The target was the S4 RNA-binding domain of tyrosine--tRNA ligase from Porphyromonas gingivalis.

Target sequence: ISLVDLLADATDIFPSKGELRKTVKAGGVSLNKEKVADAEQTVGEDDLLSDRYLLAQKGKKSYYLIIVE

Starting antibody Fv, numbered sequentially along each chain: VH: QVQLQESGAELVRPGASVKLSCKASGYTGTDVDDNWVKQRPGQGLEWIGNILEEGGKTNYNQKFKDKATLTVDKSSNTAYIQLSSPTSEDSAVYYCTRFYVADNYWGQGTTLTVSA VL: DIQLTQSPALMSASPGEKVTMTCSASSSDGFIYWYQQKPRSSPKPWIYLAFILSSGVPARFSGSGSGTSYSLTISSMEAEDAATYYCQQLKRRPDTFGGGTKLELK

This is the structural model for those sequences.
């Protein structure tokens, strides 16, 4: 799944794909504590924490634990 | 606010299979992850495994794969742990836990005593 | 499996003292949770993601660390802080706990 689809479509962490892309460009998105440089990056099984979690950060204070099935 | 209510204390004989329950209230959607934790008297915490409520997918700590079976009943928002062939080593408090928005919630624990 | 070693296993502190306890991981982590447990009670989430205080946790608590070494610090001990503290890692299955640090009021 692409990061854009995950954070702006499959979840509602971002209200739109445009808002997500803006925030990534500003350096305000991290996945698993690593800053995201490309909003179009793919997220796969290699990214899962404990084979089931993803940690999204929006800015400095907002953390979302995504449970992946 | 998420609340997890576990079943009452159990006293069982060795070998008599037992099933403990954990009923959720508050947020009860199916996109949640229920975990179980064991604590023997005076000892630390052991992660048993988890179950994803939507698909029923389980992951077990290898130590418990032949002891514990995790299931869910979506219609009642209840998770279960079944312990096969209990021995005195299984006497412990069993906790259910659930993550919501990077924080987690714990039930009050169920004490299981396996008598000699 | 990632092993978590907590030290010390037992410690005591007087009111007002600074308390620091550690959680060492057998390999680099970063996804560390801390729990406070009092006798006859369930563990309570205390610090998640190594440094973020759970709701209701007093500001005198803090978490820190990186790589394999993590710490929980109480800037000024209070009587209610006497408890056992556990760390847990969520980076790799199984979701291992440390052995605990029991903190007593001196």
């Amino acid at each position: 799944i692409s990061l854009v689809d995950l954070l702006a479509d499959a979840t509602d962490i971002f209200p739109s794909k445009g808002e997500l892309r803006k925030t990534v460009k500003a350096g305000g998105v991290s996945l698993n504590k690593e800053k995201v440089a490309d909003a179009e990056q793919t997220v796969g099984e290699d990214d899962l924490l404990s084979d089931r979690y993803l940690l999204a950060q929006k800015g400095k204070k907002s953390y979302y634990l995504i449970i992946v099935e | 606010q998420v609340q997890l209510q576990e079943s009452g204390a159990e006293l069982v004989r060795p070998g008599a299979s037992v099933k403990l329950s954990c009923k959720a209230s508050g947020y009860t959607g199916t996109d949640v992850d229920d975990n179980w934790v064991k604590q023997r008297p005076g000892q630390g915490l052991e992660w048993i495994g988890n179950i994803l409520e939507e698909g029923g997918k389980t992951n077990y700590n290898q130590k418990f794969k032949d002891k514990a079976t995790l299931t869910v009943d979506k219609s009642s928002n209840t998770a279960y742990i079944q312990l096969s062939s209990p021995t005195s080593e299984d006497s412990a408090v069993y906790y259910c836990t659930r993550f919501y928005v990077a924080d987690n919630y714990w039930g009050q624990g169920t004490t299981l005593t396996v008598s000699a | 499996d990632i092993q978590l070693t907590q030290s010390p296993a037992l410690m005591s502190a007087s009111p007002g003292e600074k308390v620091t306890m550690t959680c060492s991981a057998s390999s680099s982590d970063g996804f560390i949770y801390w729990y406070q447990q009092k006798p006859r009670s369930s563990p309570k989430p205390w610090i998640y993601l190594a440094f973020i205080l759970s709701s209701g946790v007093p500001a005198r608590f803090s978490g820190s660390g990186s790589g394999t070494s993590y710490s929980l610090t109480i800037s000024s001990m209070e009587a209610e802080d006497a408890a056992t503290y556990y760390c847990q890692q969520l980076k790799r299955r199984p979701d291992t706990f440390g052995g605990g640090t029991k903190l007593e009021l001196k």

Nothing was tested at the bench; all structures and effects on binding are model predictions.

## Step 1: CDR-L2 and CDR-L3

VL Leu49→Phe/Lys91→Thr came out behind the starting design in the prediction. The changes introduced an aromatic ring and removed a positive charge. Neither design had a reliable binding pose, so contacts could not explain the difference, and the start remained the baseline.

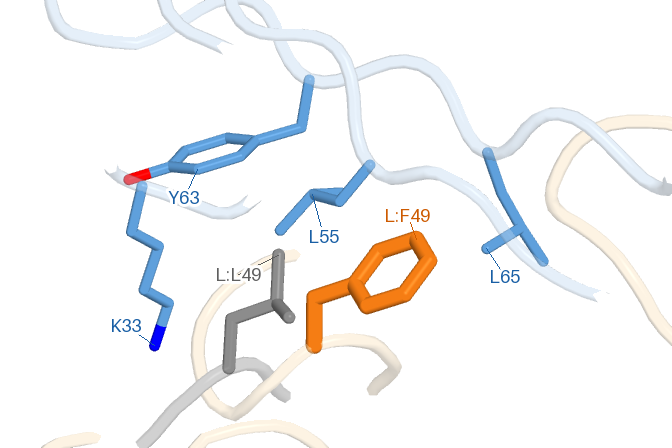
VL Leu49→Phe near target Lys33, Leu55, Tyr63 and Leu65, with the old side chain gray, the new one orange and target residues blue. Throughout, dashed lines are the polar contacts of just the one model drawn; the text follows the consensus of the predictions, so the two can differ.

## Step 2: CDR-H2 and CDR-L3

VH Leu52→Gly/VL Asp95→Ser gave a predicted loss. One loop gave up a hydrophobic side chain and the other an acidic one, and the antibody's placement stayed uncertain.

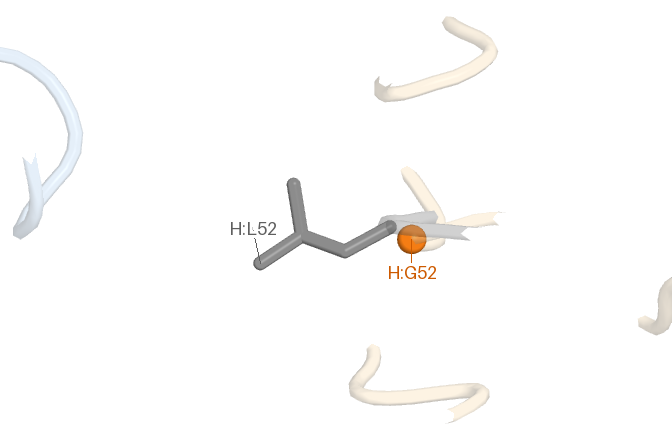
VH Leu52→Gly, with the old binder overlaid on the new pose and no target residue close enough to draw.

## Step 3: CDR-H2 and CDR-H3

VH Lys57→Gly/Phe99→Leu was disfavored by the calculation. It removed a long basic side chain and an aromatic ring, with no dependable contacts on either side of the comparison.

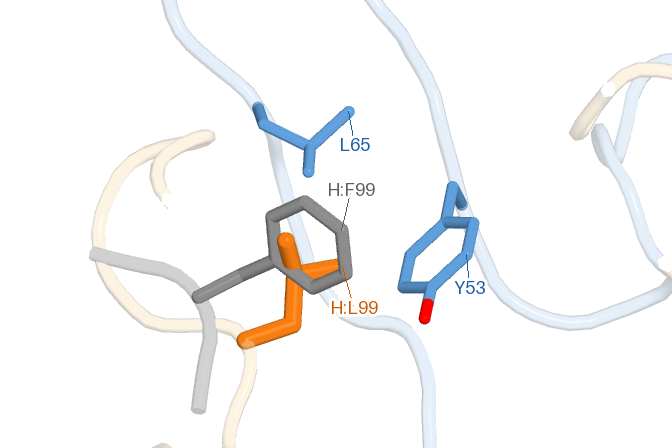
VH Phe99→Leu with target Tyr53 and Leu65.

## Step 4: CDR-L2 and CDR-L3

With VL Leu49→Tyr/Asp95→Thr, the design fell behind in the prediction. This again paired an aromatic at VL 49 with a threonine in CDR-L3, and again no trustworthy pose emerged.

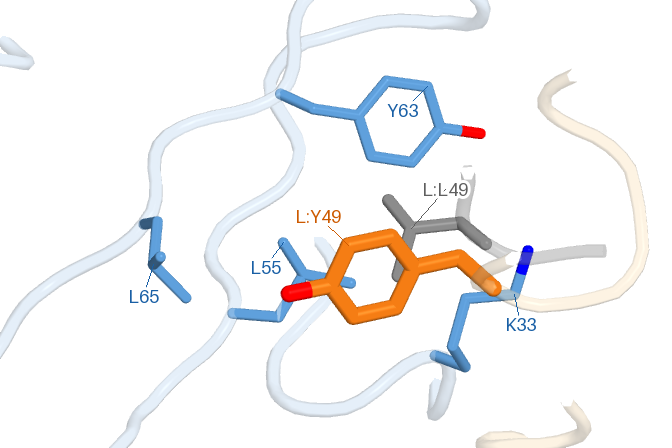
VL Leu49→Tyr beside target Lys33, Leu55, Tyr63 and Leu65.

## Step 5: CDR-H3 and CDR-L2

VH Phe99→Asp/VL Ile52→Val brought a predicted loss. Replacing a hydrophobic ring with a charge was chemically more drastic than shortening isoleucine, but without a settled pose neither could be blamed.

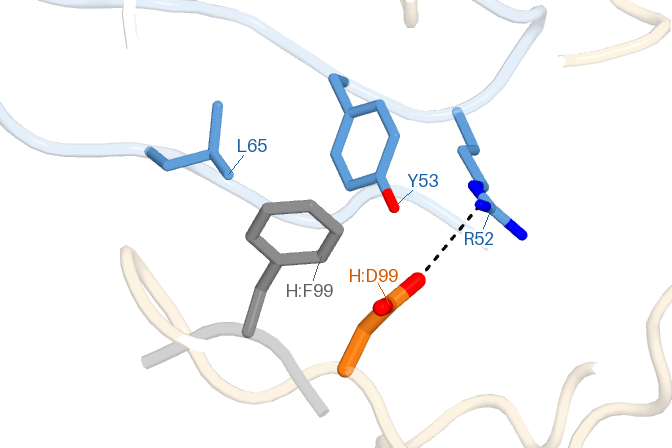
VH Phe99→Asp with target Arg52, Tyr53 and Leu65.

## Step 6: CDR-H2 and CDR-L3

For VH Glu54→Asp/VL Asp95→Tyr, the prediction was a loss. VH 54 kept its negative charge on a shorter side chain, while VL 95 traded its charge for a ring. The binding mode remained unresolved.

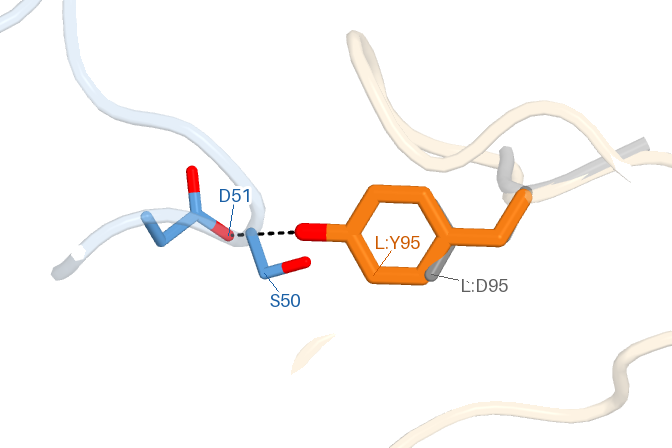
VL Asp95→Tyr near target Ser50 and Asp51, with the old binder overlaid on the new pose.

## Step 7: CDR-H1 and CDR-L1

VH Asp33→Trp/VL Phe31→His came out behind in the prediction. A small acid became a bulky aromatic and a nonpolar ring became polar, but no firm interface appeared to account for the result.

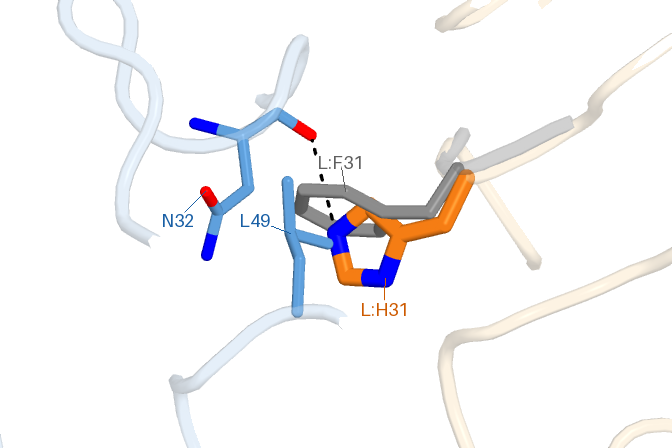
VL Phe31→His near target Asn32 and Leu49, with the old binder overlaid on the new pose.

## Step 8: CDR-H2 and CDR-L3

VH Leu52→Ser/VL Leu90→Val was disfavored by the calculation. Both changes reduced hydrophobic surface, and the pose was still unreliable. The starting design continued as the baseline.

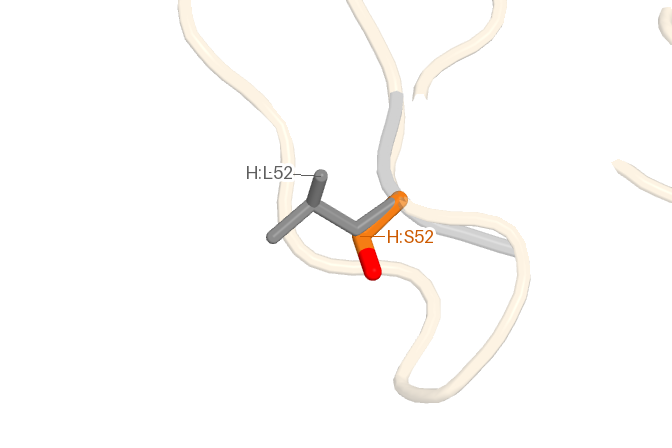
VH Leu52→Ser, with the old binder overlaid on the new pose and no target residue within drawing range.

## Step 9: CDR-H2

VH Glu53→Ser/Glu54→Leu produced a predicted gain and became the baseline. A credible pose now appeared, in which VH Leu54 lay against target Glu69 and hydrogen-bonded to it through the backbone, while VH Ser53 only grazed it.

The former glutamates may have repelled this acidic end of the target. That would fit step 6, where aspartate kept the charge and no pose formed, though neither change was tested alone.

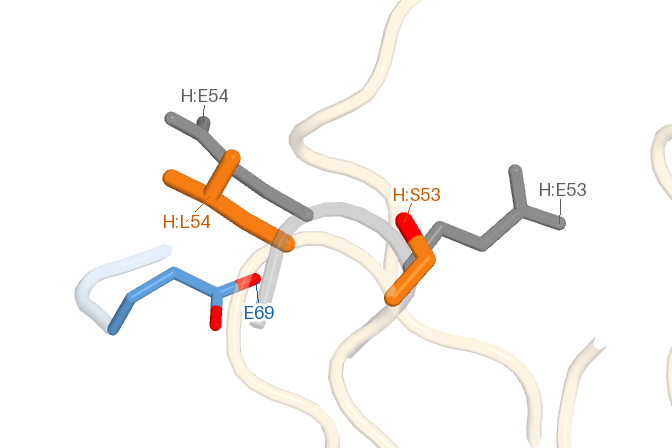
VH Glu53→Ser/Glu54→Leu with target Glu69.

## Step 10: CDR-L1 and CDR-L2

VL Phe31→Tyr/Ile52→Val came out about level in the prediction, so the baseline stood. VL Phe31 had rested against target Asn32, Lys33, Leu49 and Leu55. Tyrosine kept the packing with Lys33, Leu49 and Leu55 and met Asn32 through a hydrogen bond to its backbone. VL Val52 contacted target Tyr63, as isoleucine had.

The hydrophobic contacts thus largely survived. The added hydrogen bond brought no net benefit, perhaps because it only replaced one with water.

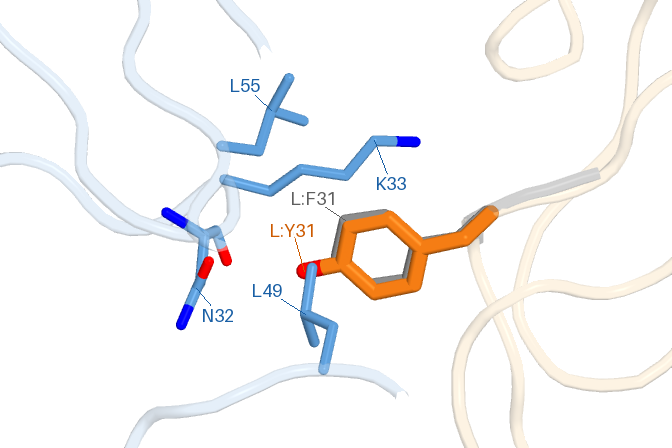
VL Phe31→Tyr among target Asn32, Lys33, Leu49 and Leu55.

## Step 11: CDR-L1 and CDR-L3

VL Tyr33→Met/Lys91→Asn led to a predicted loss. In the baseline, VL Tyr33 only brushed target Leu65, and VL Lys91 formed a main-chain hydrogen bond with the backbone of target Ser50. The variant had no dependable pose.

Asparagine could in principle make the same bond, so the contacts did not explain the loss. The original side chains may have supported the loops' shape.

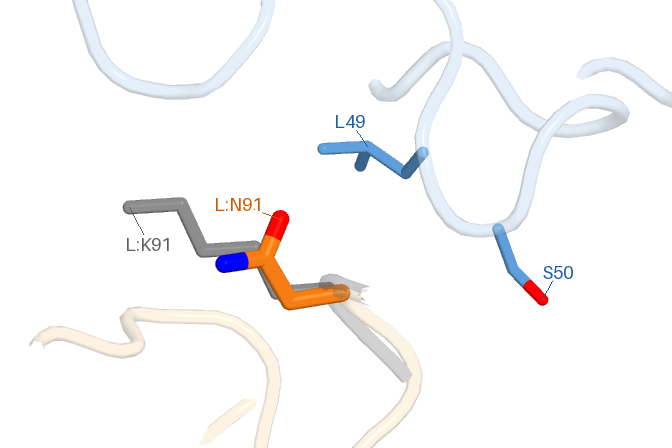
VL Lys91→Asn near target Leu49 and Ser50.

## Step 12: CDR-L3

VL Leu90→Phe/Arg92→Pro caused a large predicted loss. VL Leu90 had lightly touched target Leu49, Ser50 and Tyr53, and VL Arg92 had just reached Ser50. Afterwards the antibody could not be placed reliably.

Phenylalanine may have crowded the site, or proline may have distorted the backbone next to VL Lys91 and its bond to target Ser50.

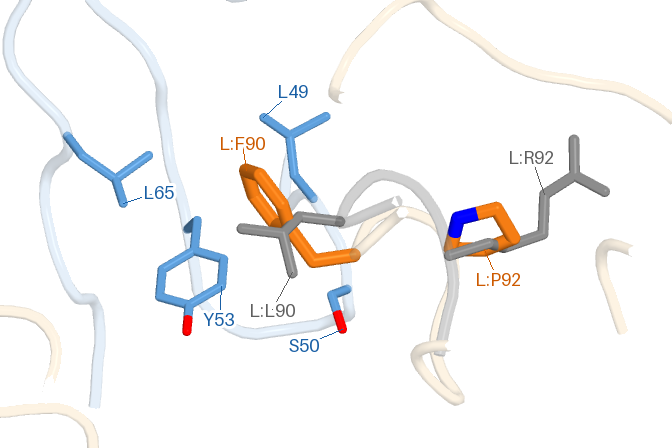
VL Leu90→Phe/Arg92→Pro overlaid on the earlier pose, with target Leu49, Ser50, Tyr53 and Leu65.

## Step 13: CDR-H3

VH Val101→Asn/Ala102→Tyr gave a large predicted gain and was carried forward as the baseline. Valine had made no consistent target contact, and alanine had only skimmed target Leu65. Now VH Asn101 hydrogen-bonded to the backbone of Leu65, and VH Tyr102 packed against target Tyr63. VL Leu90 also settled against target Tyr53.

The pair plausibly suited this strand by offering a polar partner to its backbone and a broad ring to its tyrosine. Their individual shares were unknown.

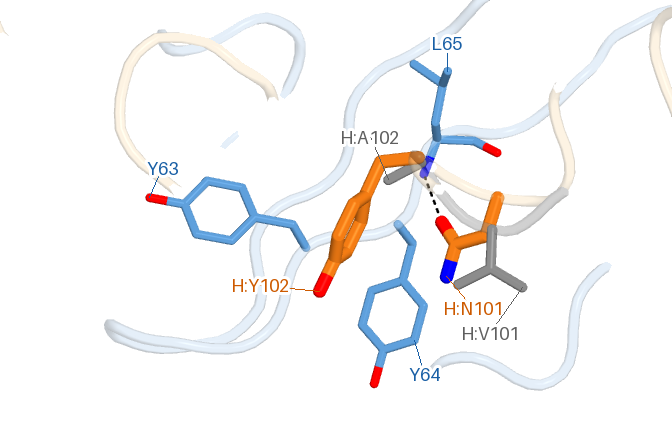
VH Val101→Asn/Ala102→Tyr along target Tyr63, Tyr64 and Leu65.

## Step 14: CDR-H1 and CDR-H2

VH Asp33→Glu/Asn50→Ile was strongly disfavored by the calculation. VH Asp33 had formed a salt bridge with target Arg52 and a hydrogen bond to Tyr53, while packing against both and Ile67. VH Asn50 had also lain against Arg52. The variant lost its defined pose.

Glutamate kept the charge, but its extra length may have spoiled the geometry. Alternatively, isoleucine may have been a poor neighbor for the charged arginine.

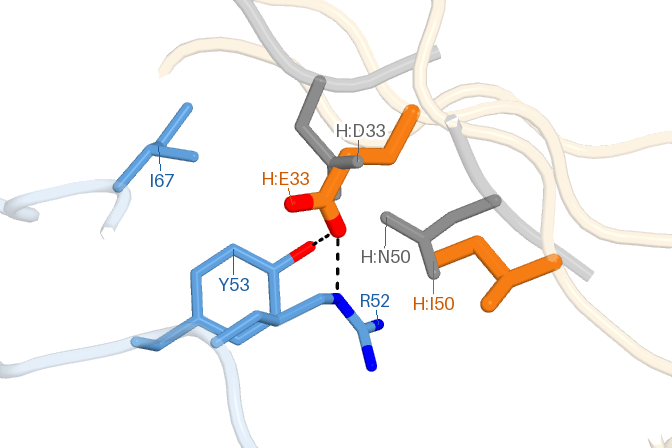
VH Asp33→Glu/Asn50→Ile with target Arg52, Tyr53 and Ile67.

## Step 15: CDR-L2 and CDR-L3

VL Leu49→Arg/Leu90→Gly fell far behind in the prediction. VL Leu49 had sat against target Leu55 and Tyr63, and VL Leu90 against target Tyr53. No reliable pose remained.

Arginine would bring a charge to a largely hydrophobic patch near target Lys33, while glycine would leave a gap and loosen CDR-L3. Either could have been responsible.

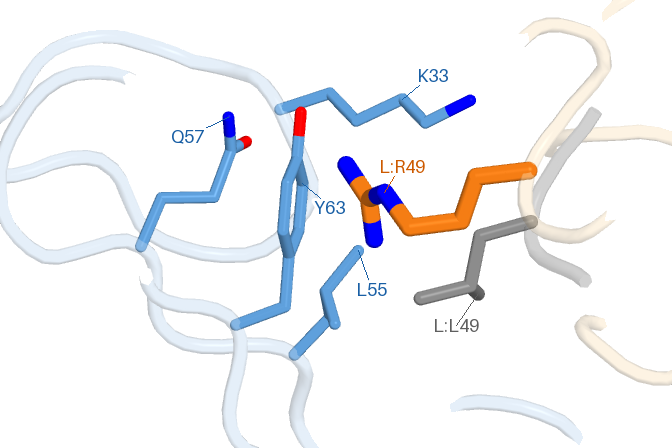
VL Leu49→Arg overlaid on the earlier pose, with target Lys33, Leu55, Gln57 and Tyr63.

## Step 16: CDR-H2 and CDR-L3

VH Lys57→Arg/VL Leu90→Ile was favored by the calculation and became the baseline. Lysine had made only glancing contact with target Asp51 and Glu69. Arginine hydrogen-bonded to the backbones of Asp51 and Val68 and lay along Glu69. VL Ile90 kept the contact with target Tyr53 and added Leu65. Elsewhere, VH Phe99 packed against Tyr53, and VL Arg93 gained a backbone hydrogen bond to target Ser50.

Arginine's forked tip probably bridged backbone groups that lysine could not, and isoleucine's branching may have fitted the hydrophobic surface better. The gain belonged to the pair.

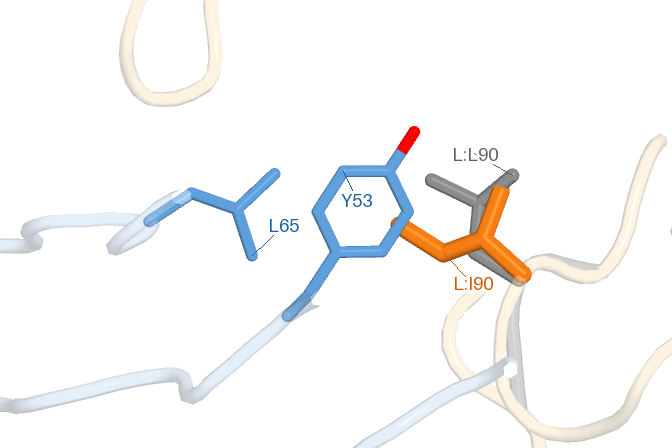
VL Leu90→Ile with target Tyr53 and Leu65.

## The resulting design

The best design overall came from step 16 and carried VH Glu53→Ser/Glu54→Leu/Lys57→Arg/Val101→Asn/Ala102→Tyr and VL Leu90→Ile. It came out far ahead of the start in the prediction, although its modelled interface was only moderately confident.

Final sequence: VH: QVQLQESGAELVRPGASVKLSCKASGYTGTDVDDNWVKQRPGQGLEWIGNILSLGGRTNYNQKFKDKATLTVDKSSNTAYIQLSSPTSEDSAVYYCTRFYNYDNYWGQGTTLTVSA VL: DIQLTQSPALMSASPGEKVTMTCSASSSDGFIYWYQQKPRSSPKPWIYLAFILSSGVPARFSGSGSGTSYSLTISSMEAEDAATYYCQQIKRRPDTFGGGTKLELK

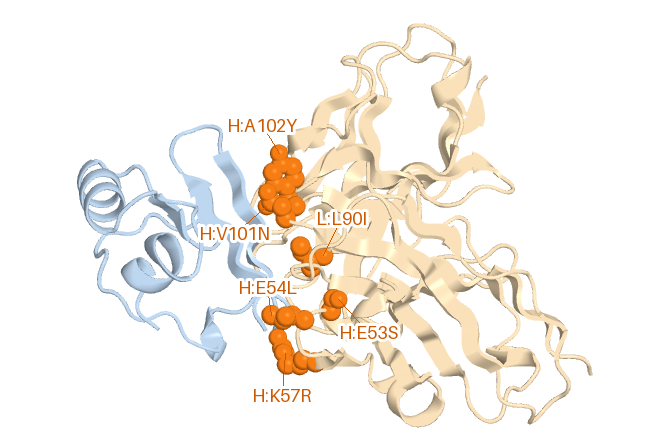
The whole final complex, with the target pale blue, the binder pale orange and side chains differing from the start as orange spheres.

## What this target wants

Around target Arg52, the predictions favored short acidic and polar side chains. VH Asp33 and VL Asp95 formed salt bridges with it, VH Asn35 hydrogen-bonded to it, and VH Asn50 and Leu52 packed against it. Nearby, VL Lys91, Arg93 and Asp95 hydrogen-bonded to target Ser50, and Arg93 paired with target Asp51.

Across target Tyr53, Leu55, Tyr63 and Leu65, the predictions favored hydrophobic cover: rings at VH 99, VH 102 and VL 31, and medium aliphatic side chains at VL 49, 52 and 90. VH Asn101 supplied a polar partner for the target's backbone there. Near target Glu69, they favored uncharged residues at VH 53 and 54 and arginine at VH 57.

The calculations argued against keeping the CDR-H2 glutamates, disturbing VH Asp33 and Asn50, introducing a charge at VL 49, placing phenylalanine or glycine at VL 90, and putting proline at VL 92. Every change was made in a pair, so each of these cautions remained an inference.